# Fitting a nanobody to a dodder HMA domain

The surface this nanobody covers is a face of beta strands and the neighbouring C-terminal tail, where hydrophobic side chains lie among charged and polar ones. It belongs to an HMA domain-containing protein from Cuscuta sect. Cleistogrammica. All structures and outcomes here are computed rather than measured, so real binding may differ.

Target sequence: MSNHEVCGMEMRINLDCPACCKKMDRILLRMKEIEKRKIDGKNNMVVVCGRFDYAEVAIKIRKKMRRRVEILDVQMFTAQPE

Starting nanobody: EVQLVESGGGLVQPGGSLRLSCTTSTSINSIFTEGWYRQAPGKQRELVASIIILTRINYADSMKGRFTISRDNARNTVFLEMNNLTTEDTAVYYCNADVFLRRGGTQDYWGQGTQVTVSS

A model of the two together, with the target as the first chain:
Amino acid sequence: MSNHEVCGMEMRINLDCPACCKKMDRILLRMKEIEKRKIDGKNNMVVVCGRFDYAEVAIKIRKKMRRRVEILDVQMFTAQPE
Amino acid sequence: EVQLVESGGGLVQPGGSLRLSCTTSTSINSIFTEGWYRQAPGKQRELVASIIILTRINYADSMKGRFTISRDNARNTVFLEMNNLTTEDTAVYYCNADVFLRRGGTQDYWGQGTQVTVSS
């Protein structure tokens, strides 16, 4: 994947407590392929963006969180030169 | 350099409505988040509404139900429809876009702001 292309993925995943949100944040922070993230625990939503294969990332998150991950949307973005 | 241009501000009476527009110079395909912030005199800039990866809309709690964010993809324009305005809504409103960079991550860009004044 070129450095011009950025994958953005929206997932639904159960984040029913503050500890779950903290765990999700820690997991995403340690995944170097993830460049931007948004975690919305109230709506059971996680958005991740970066240079990655979205299926592999979804599988990693499912394994590390030990929870079902539903992929709601995947989009490809074009990064700016500077 | 990404440029953002706001328009639509002005003077309106309490209970009135305004529609703000923000046109960006970059393609929507480059935007992580975009939206509107405001800053009233003596206060810190605060989020009003945002769109995350073109799909997820987020409103500040106090604006929910009165304000609507939307976009016209063909014109690279984001709108903020403001209804039932009060004097508490008086502020400079800023358009923001957080744009993906080839080096990784994103960079925030801001418009110059448009004044909204709600006064009898």

Of the nanobody's binding loops, CDR1 starts out touching both strands and tail, CDR2 lies across the strands, and CDR3 follows the tail. Each step mutates the binder and is compared with the baseline, the best design so far.

## Step 1: What does Thr26Ser/Thr33Val/Phe100Leu/Leu101Gln do?

Prediction: Computed binding goes down sharply. In CDR3, Leu100 keeps the phenylalanine's contacts with target Val6, Cys49 and Phe77 but misses Ala79, while Gln101 gives up packing against target Glu82. In CDR1, Val33 gains contact with target Lys38, but Ser26 loses the hydrogen bond to target Gln80. No single mutation can be blamed, and the starting design stays.

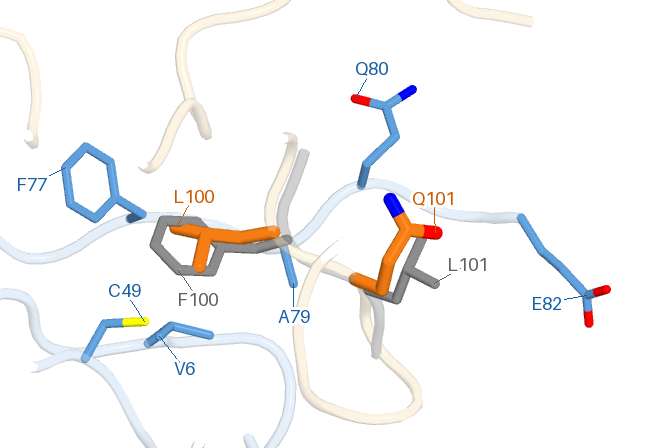
Phe100Leu/Leu101Gln near target Val6, Phe77 and Glu82, with old side chains gray, new ones orange and target residues blue. Throughout, dashed lines are the polar contacts of just the one model drawn; only those that persist from model to model count as bonds in the text.

## Step 2: How does Phe100Ser/Leu101Val fare?

Prediction: Predicted affinity decreases greatly, and the binder can no longer be placed reliably. Small, polar serine probably cannot cover the hydrophobic patch of target Val6, Cys49, Phe77 and Ala79 as phenylalanine does, though the neighbouring valine may contribute.

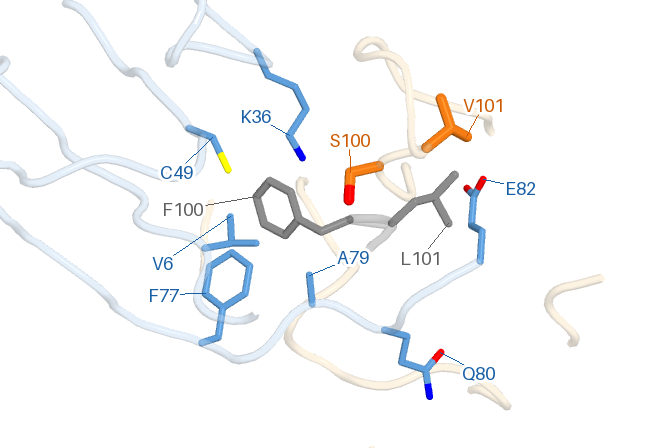
Phe100Ser/Leu101Val with target Val6, Cys49, Phe77 and Glu82.

## Step 3: What follows from Thr33Ser/Leu54Ile/Leu101Glu/Gly104Glu?

Prediction: Predicted binding is much weaker. Binder position 54 trades target Phe77 for Gln75, and Glu101 loses leucine's backbone hydrogen bond to target Arg51 and its packing against Glu82. Binder Ser33 and Glu104 find no lasting partners. The added acids may be unwelcome near target Glu35 and Glu82.

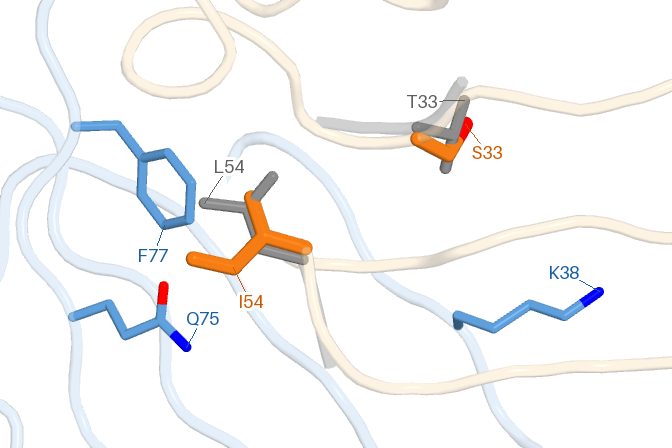
Leu54Ile/Thr33Ser with target Lys38, Gln75 and Phe77.

## Step 4: What happens with Phe32Trp/Arg56Tyr?

Prediction: Predicted affinity increases, and this becomes the baseline. In CDR1, the larger Trp32 keeps target Lys36 and Cys49, leaves Lys38, and reaches Arg37, Val47 and Val48. In CDR2, Tyr56 gives up salt bridges to target Glu10 and Asp40, but hydrogen-bonds to Asp40 and rests against Met45 and Val47. Broad aromatic rings seem to suit these strands, although their separate contributions are unknown.

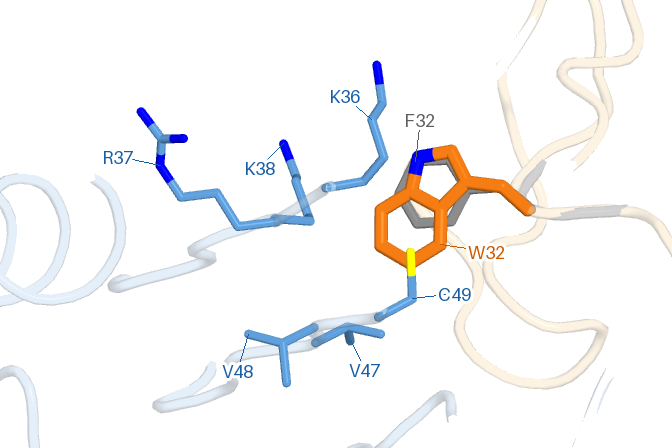
Phe32Trp with target Lys36, Arg37, Val47, Val48 and Cys49.

## Step 5: What does Leu54Arg change?

Prediction: The mutation is predicted to stabilize the complex and is carried forward. Like leucine, Arg54 lies against target Phe77, but it adds hydrogen bonds to target Gln75 and the Met76 backbone. Binder Thr55 also bonds to that glutamine. Arginine plausibly fits because its long stem preserves packing while its tip reaches polar partners.

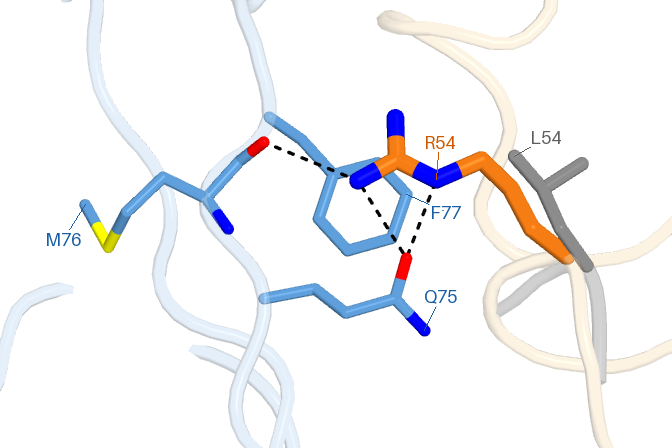
Leu54Arg beside target Gln75, Met76 and Phe77.

## Step 6: How does Leu101Arg compare?

Prediction: Computed binding is about the same, so the baseline stands. The hydrogen bond to target Arg51 survives, as it uses the binder's backbone. Packing against target Glu82 and several contacts with Gln80 disappear at no evident cost.

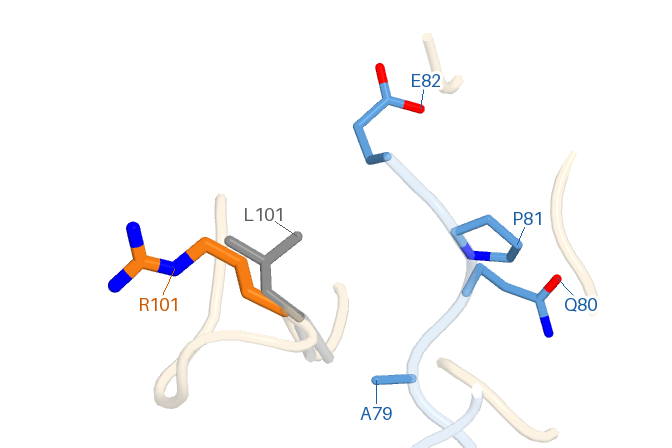
Leu101Arg alongside target Ala79 through Glu82.

## Step 7: What comes of Thr33Ser/Thr55Asp/Ile57Leu/Leu101Arg?

Prediction: Predicted binding is stronger, and all four mutations join the baseline. Binder Arg101 retains leucine's contacts with target Arg51 and Glu82, and binder Asn58 gains a hydrogen bond to target Lys38. Yet the new Ser33 and Leu57 make no steady contact, and Asp55 loses a bond to target Gln75 while sitting near the like-charged Glu10 and Asp73. The contacts do not readily explain the gain.

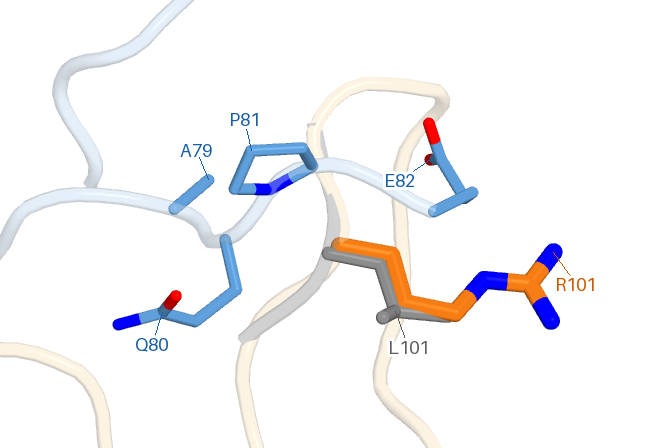
Leu101Arg with target Ala79, Gln80, Pro81 and Glu82.

## Step 8: What does Ser30Leu/Asn58Glu do?

Prediction: The pair is predicted to destabilize the complex substantially. Binder Glu58 turns a hydrogen bond with target Lys38 into a salt bridge. Leu30 in CDR1 still touches target Gln80 but loses serine's hydrogen bonds to it and to the Thr78 backbone, and binder Arg102 sheds contacts with the tail. Leucine may unsettle this region, though the pair cannot establish that.

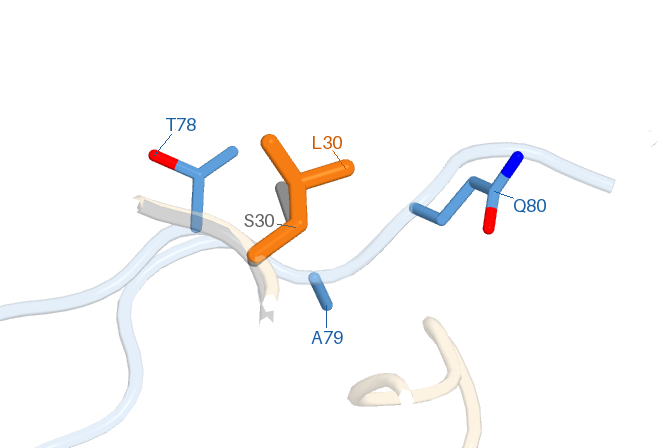
Ser30Leu beside target Thr78, Ala79 and Gln80.

## Step 9: What is the effect of Trp32Phe/Arg54Leu?

Prediction: Computed binding goes down. The restored Phe32 covers only target Lys36 and Cys49. Leu54 moves from target Phe77 toward Met9, Glu10, Asp73 and Gln75, without arginine's hydrogen bonds. This agrees with the earlier gains, and the baseline keeps tryptophan and arginine.

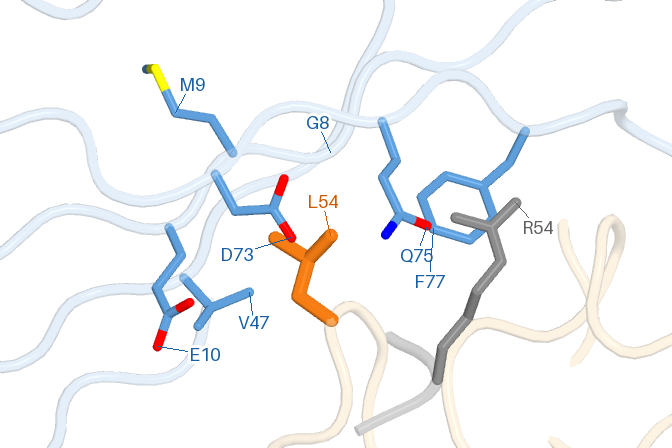
Arg54Leu near target Glu10, Gln75 and Phe77, with the old binder laid onto the new pose.

## Step 10: How does Ile53Leu/Tyr56Arg/Phe100Leu/Arg102Ser fare?

Prediction: Predicted affinity decreases steeply. Binder Arg56 recovers its salt bridges but leaves target Val47, and Leu100 misses target Cys49. Leu53 swaps target Glu10 for Met9, while Ser102 exchanges packing along the tail for hydrogen bonds. Removing the aromatic rings may cost more than the polar contacts repay, but no mutation is isolated.

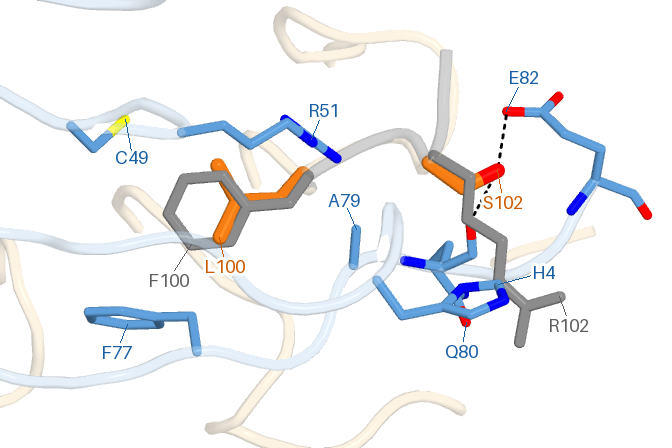
Arg102Ser/Phe100Leu with target His4, Cys49, Phe77 and Glu82.

## Step 11: What happens with Ile53Ala/Asp55Glu?

Prediction: Predicted binding is weaker. In CDR2, Ala53 keeps its backbone hydrogen bond to target Gln75 but loses isoleucine's packing against Gly8, Glu10, Val47 and Phe77. Binder Glu55 adds a bond to target Gln75. The likelier cause is alanine, which seems too short to fill the space.

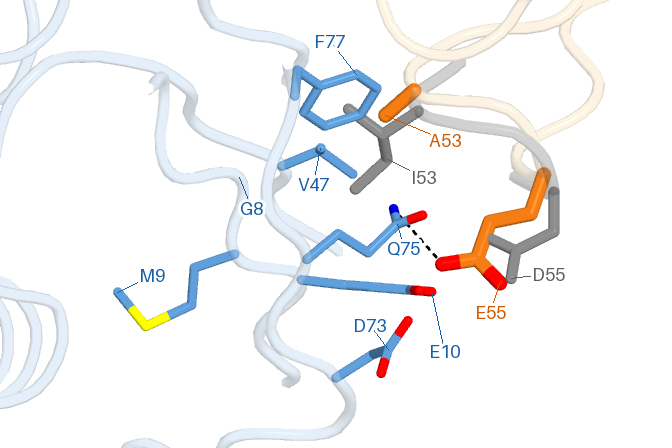
Ile53Ala/Asp55Glu with target Gly8, Glu10, Val47, Gln75 and Phe77.

## Step 12: What does Ile53Phe/Arg54Phe change?

Prediction: Computed binding goes down by a wide margin. Both rings find packing, including against target Val47 and Gln75, but the hydrogen bonds from these positions to target Gln75 and Met76 vanish. The added bulk may push CDR2 out of its bonding geometry, and phenylalanine has no polar tip to replace arginine's.

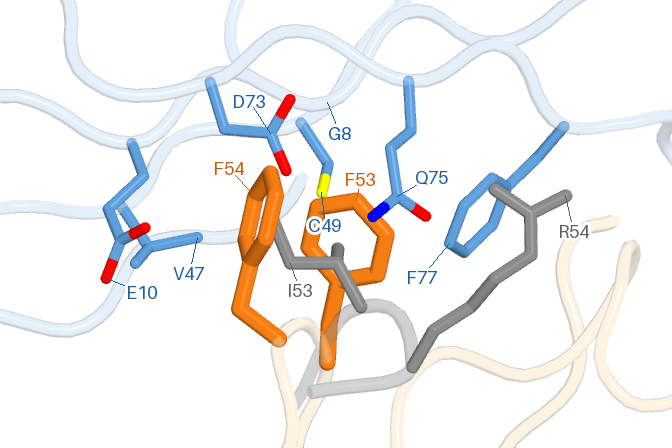
Ile53Phe/Arg54Phe with target Gly8, Val47, Gln75 and Phe77.

## Step 13: What follows from Arg102Gly?

Prediction: Predicted affinity is essentially unchanged, and the baseline keeps arginine. Glycine loses the packing against target His4, Ala79, Gln80 and Pro81, yet its backbone still bonds to target Arg51 and Glu82 and now pairs with Gln80. This CDR3 position appears to work mainly through its backbone.

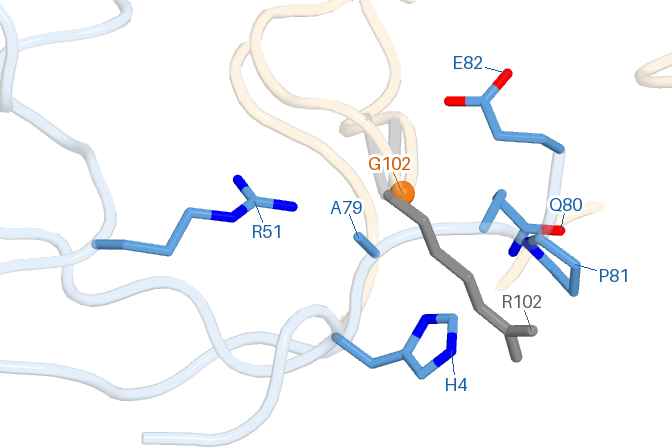
Arg102Gly among target His4, Arg51, Gln80 and Glu82.

## Step 14: How does Asp55Glu compare?

Prediction: Computed binding holds roughly level, leaving the baseline in place. The longer acid reaches target Gln75 with a hydrogen bond but remains near the negative Glu10 and Asp73. Its neutrality here points to Ile53Ala as the source of the loss in step 11.

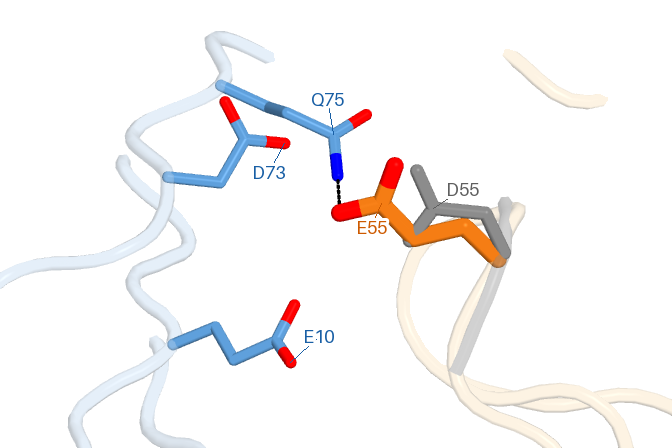
Asp55Glu near target Glu10, Asp73 and Gln75.

## Step 15: What comes of Asn29Asp/Ser30Pro/Ile53Val/Phe100Thr?

Prediction: Predicted binding is far weaker, and the binder shifts on the target. Its Asp29 and Pro30 lose CDR1's hydrogen bonds to the tail, with proline meeting target Val6 and Phe77 instead. Binder Val53 retains only target Phe77, and Thr100 merely grazes the hydrophobic patch. With every loop disturbed, the cause may be shared.

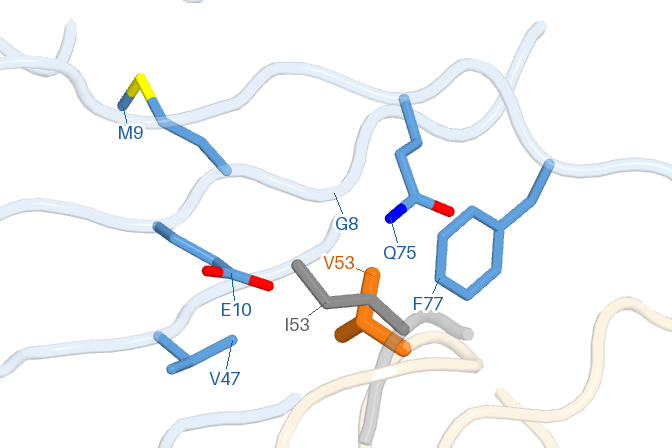
Ile53Val with target Gly8, Glu10, Val47 and Phe77.

## Step 16: What does Ile53Ser/Arg102Asp do?

Prediction: These mutations are predicted to destabilize the complex. Binder Ser53, like alanine, keeps only the backbone bond to target Gln75. Asp102 still touches target His4, Gln80 and Pro81 but loses its backbone bonds to Arg51 and Glu82. Missing isoleucine packing is a plausible cause, though the aspartate may add to it.

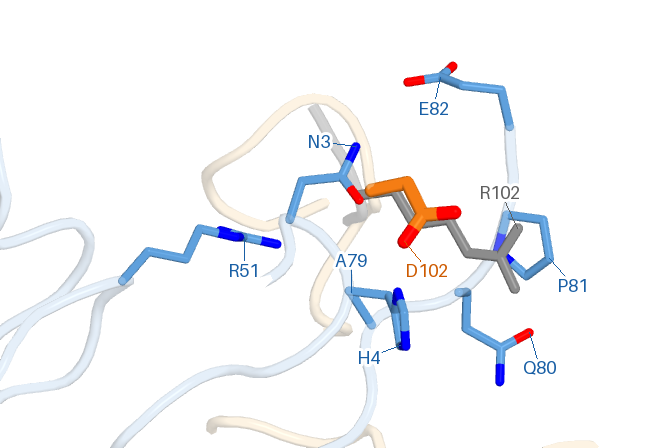
Arg102Asp among target His4, Arg51, Gln80 and Pro81.

## Step 17: What is the effect of Ile31Val/Tyr56Pro/Phe100Asn/Arg103Leu?

Prediction: Predicted affinity decreases markedly, with no dependable binding pose. In the baseline, binder Ile31 only brushes target Phe77, but Tyr56 and Phe100 cover hydrophobic surface and Arg103 forms a salt bridge with target Glu82. Removing those rings and that charge together probably leaves too little to anchor the nanobody.

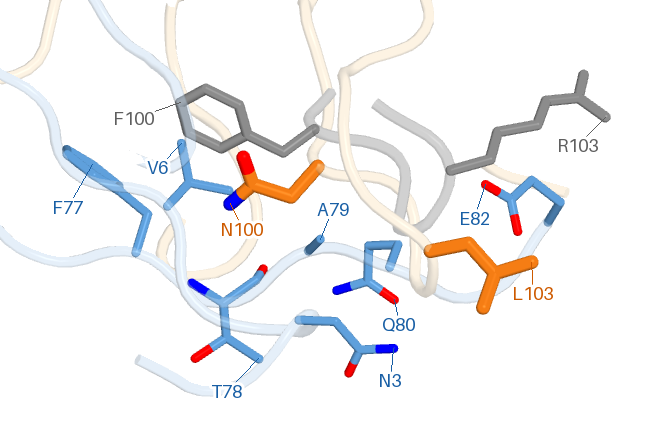
Phe100Asn/Arg103Leu near target Val6, Phe77 and Glu82, with the variant laid onto the earlier design's pose.

## Step 18: What happens with Ser30Tyr?

Prediction: Computed binding barely moves, and serine stays. Tyrosine gives up the hydrogen bonds to target Thr78 and Gln80 and instead lies along Thr78, Ala79 and Gln80. That packing may offset the lost bonds.

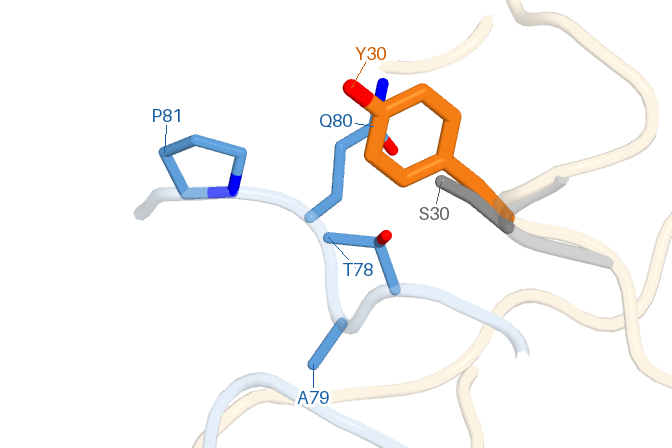
Ser30Tyr alongside target Thr78 through Pro81.

## Step 19: What happens with Ser30Leu?

Prediction: Predicted binding is much weaker, so the baseline remains. Leucine loses serine's hydrogen bonds and contacts target Val6, Phe77, Thr78 and Ala79. Since tyrosine also loses those bonds, their absence alone cannot explain this. Leucine may instead disturb how the binder sits: its Trp32, Ile53 and Tyr56 each lose a contact with the strands. This also makes leucine the main suspect in step 8.

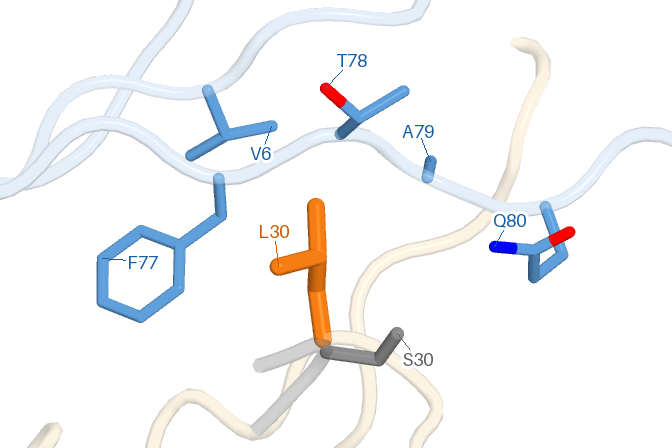
Ser30Leu with target Val6, Phe77, Thr78 and Ala79.

## What this target wants from a binder

The best design comes from step 7 and carries Phe32Trp/Thr33Ser/Leu54Arg/Thr55Asp/Arg56Tyr/Ile57Leu/Leu101Arg. Its predicted binding is far stronger than the starting nanobody's, and its interface is modelled with confidence.

Final sequence: EVQLVESGGGLVQPGGSLRLSCTTSTSINSIWSEGWYRQAPGKQRELVASIIIRDYLNYADSMKGRFTISRDNARNTVFLEMNNLTTEDTAVYYCNADVFRRRGGTQDYWGQGTQVTVSS

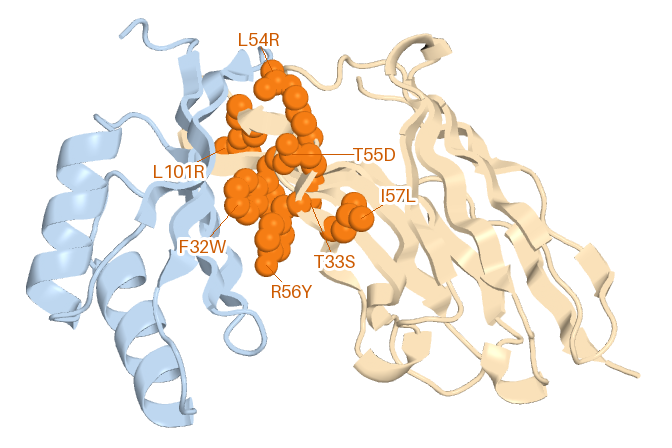
The whole final complex, with the target pale blue, the binder pale orange and side chains that differ from the start as orange spheres.

The predictions favor a binder that covers the strands around target Val47, Cys49 and Phe77 with well-fitted hydrophobic side chains. Binder Trp32 and Tyr56 help as a pair, and every variant replacing Ile53 or Phe100 fares worse, though always alongside other mutations. The clearest single gain is binder Arg54, which combines packing against target Phe77 with hydrogen bonds to Gln75 and Met76.

Along the target's tail, the predictions favor keeping CDR3's backbone hydrogen bonds, with some freedom in the side chains: leucine or arginine at binder position 101, and arginine or glycine at 102. Elsewhere, position 30 accepts serine or tyrosine, and 55 either acid. They disfavor leucine at 30, small residues at 53, phenylalanines together at 53 and 54, and smaller or polar replacements for the ring at 100.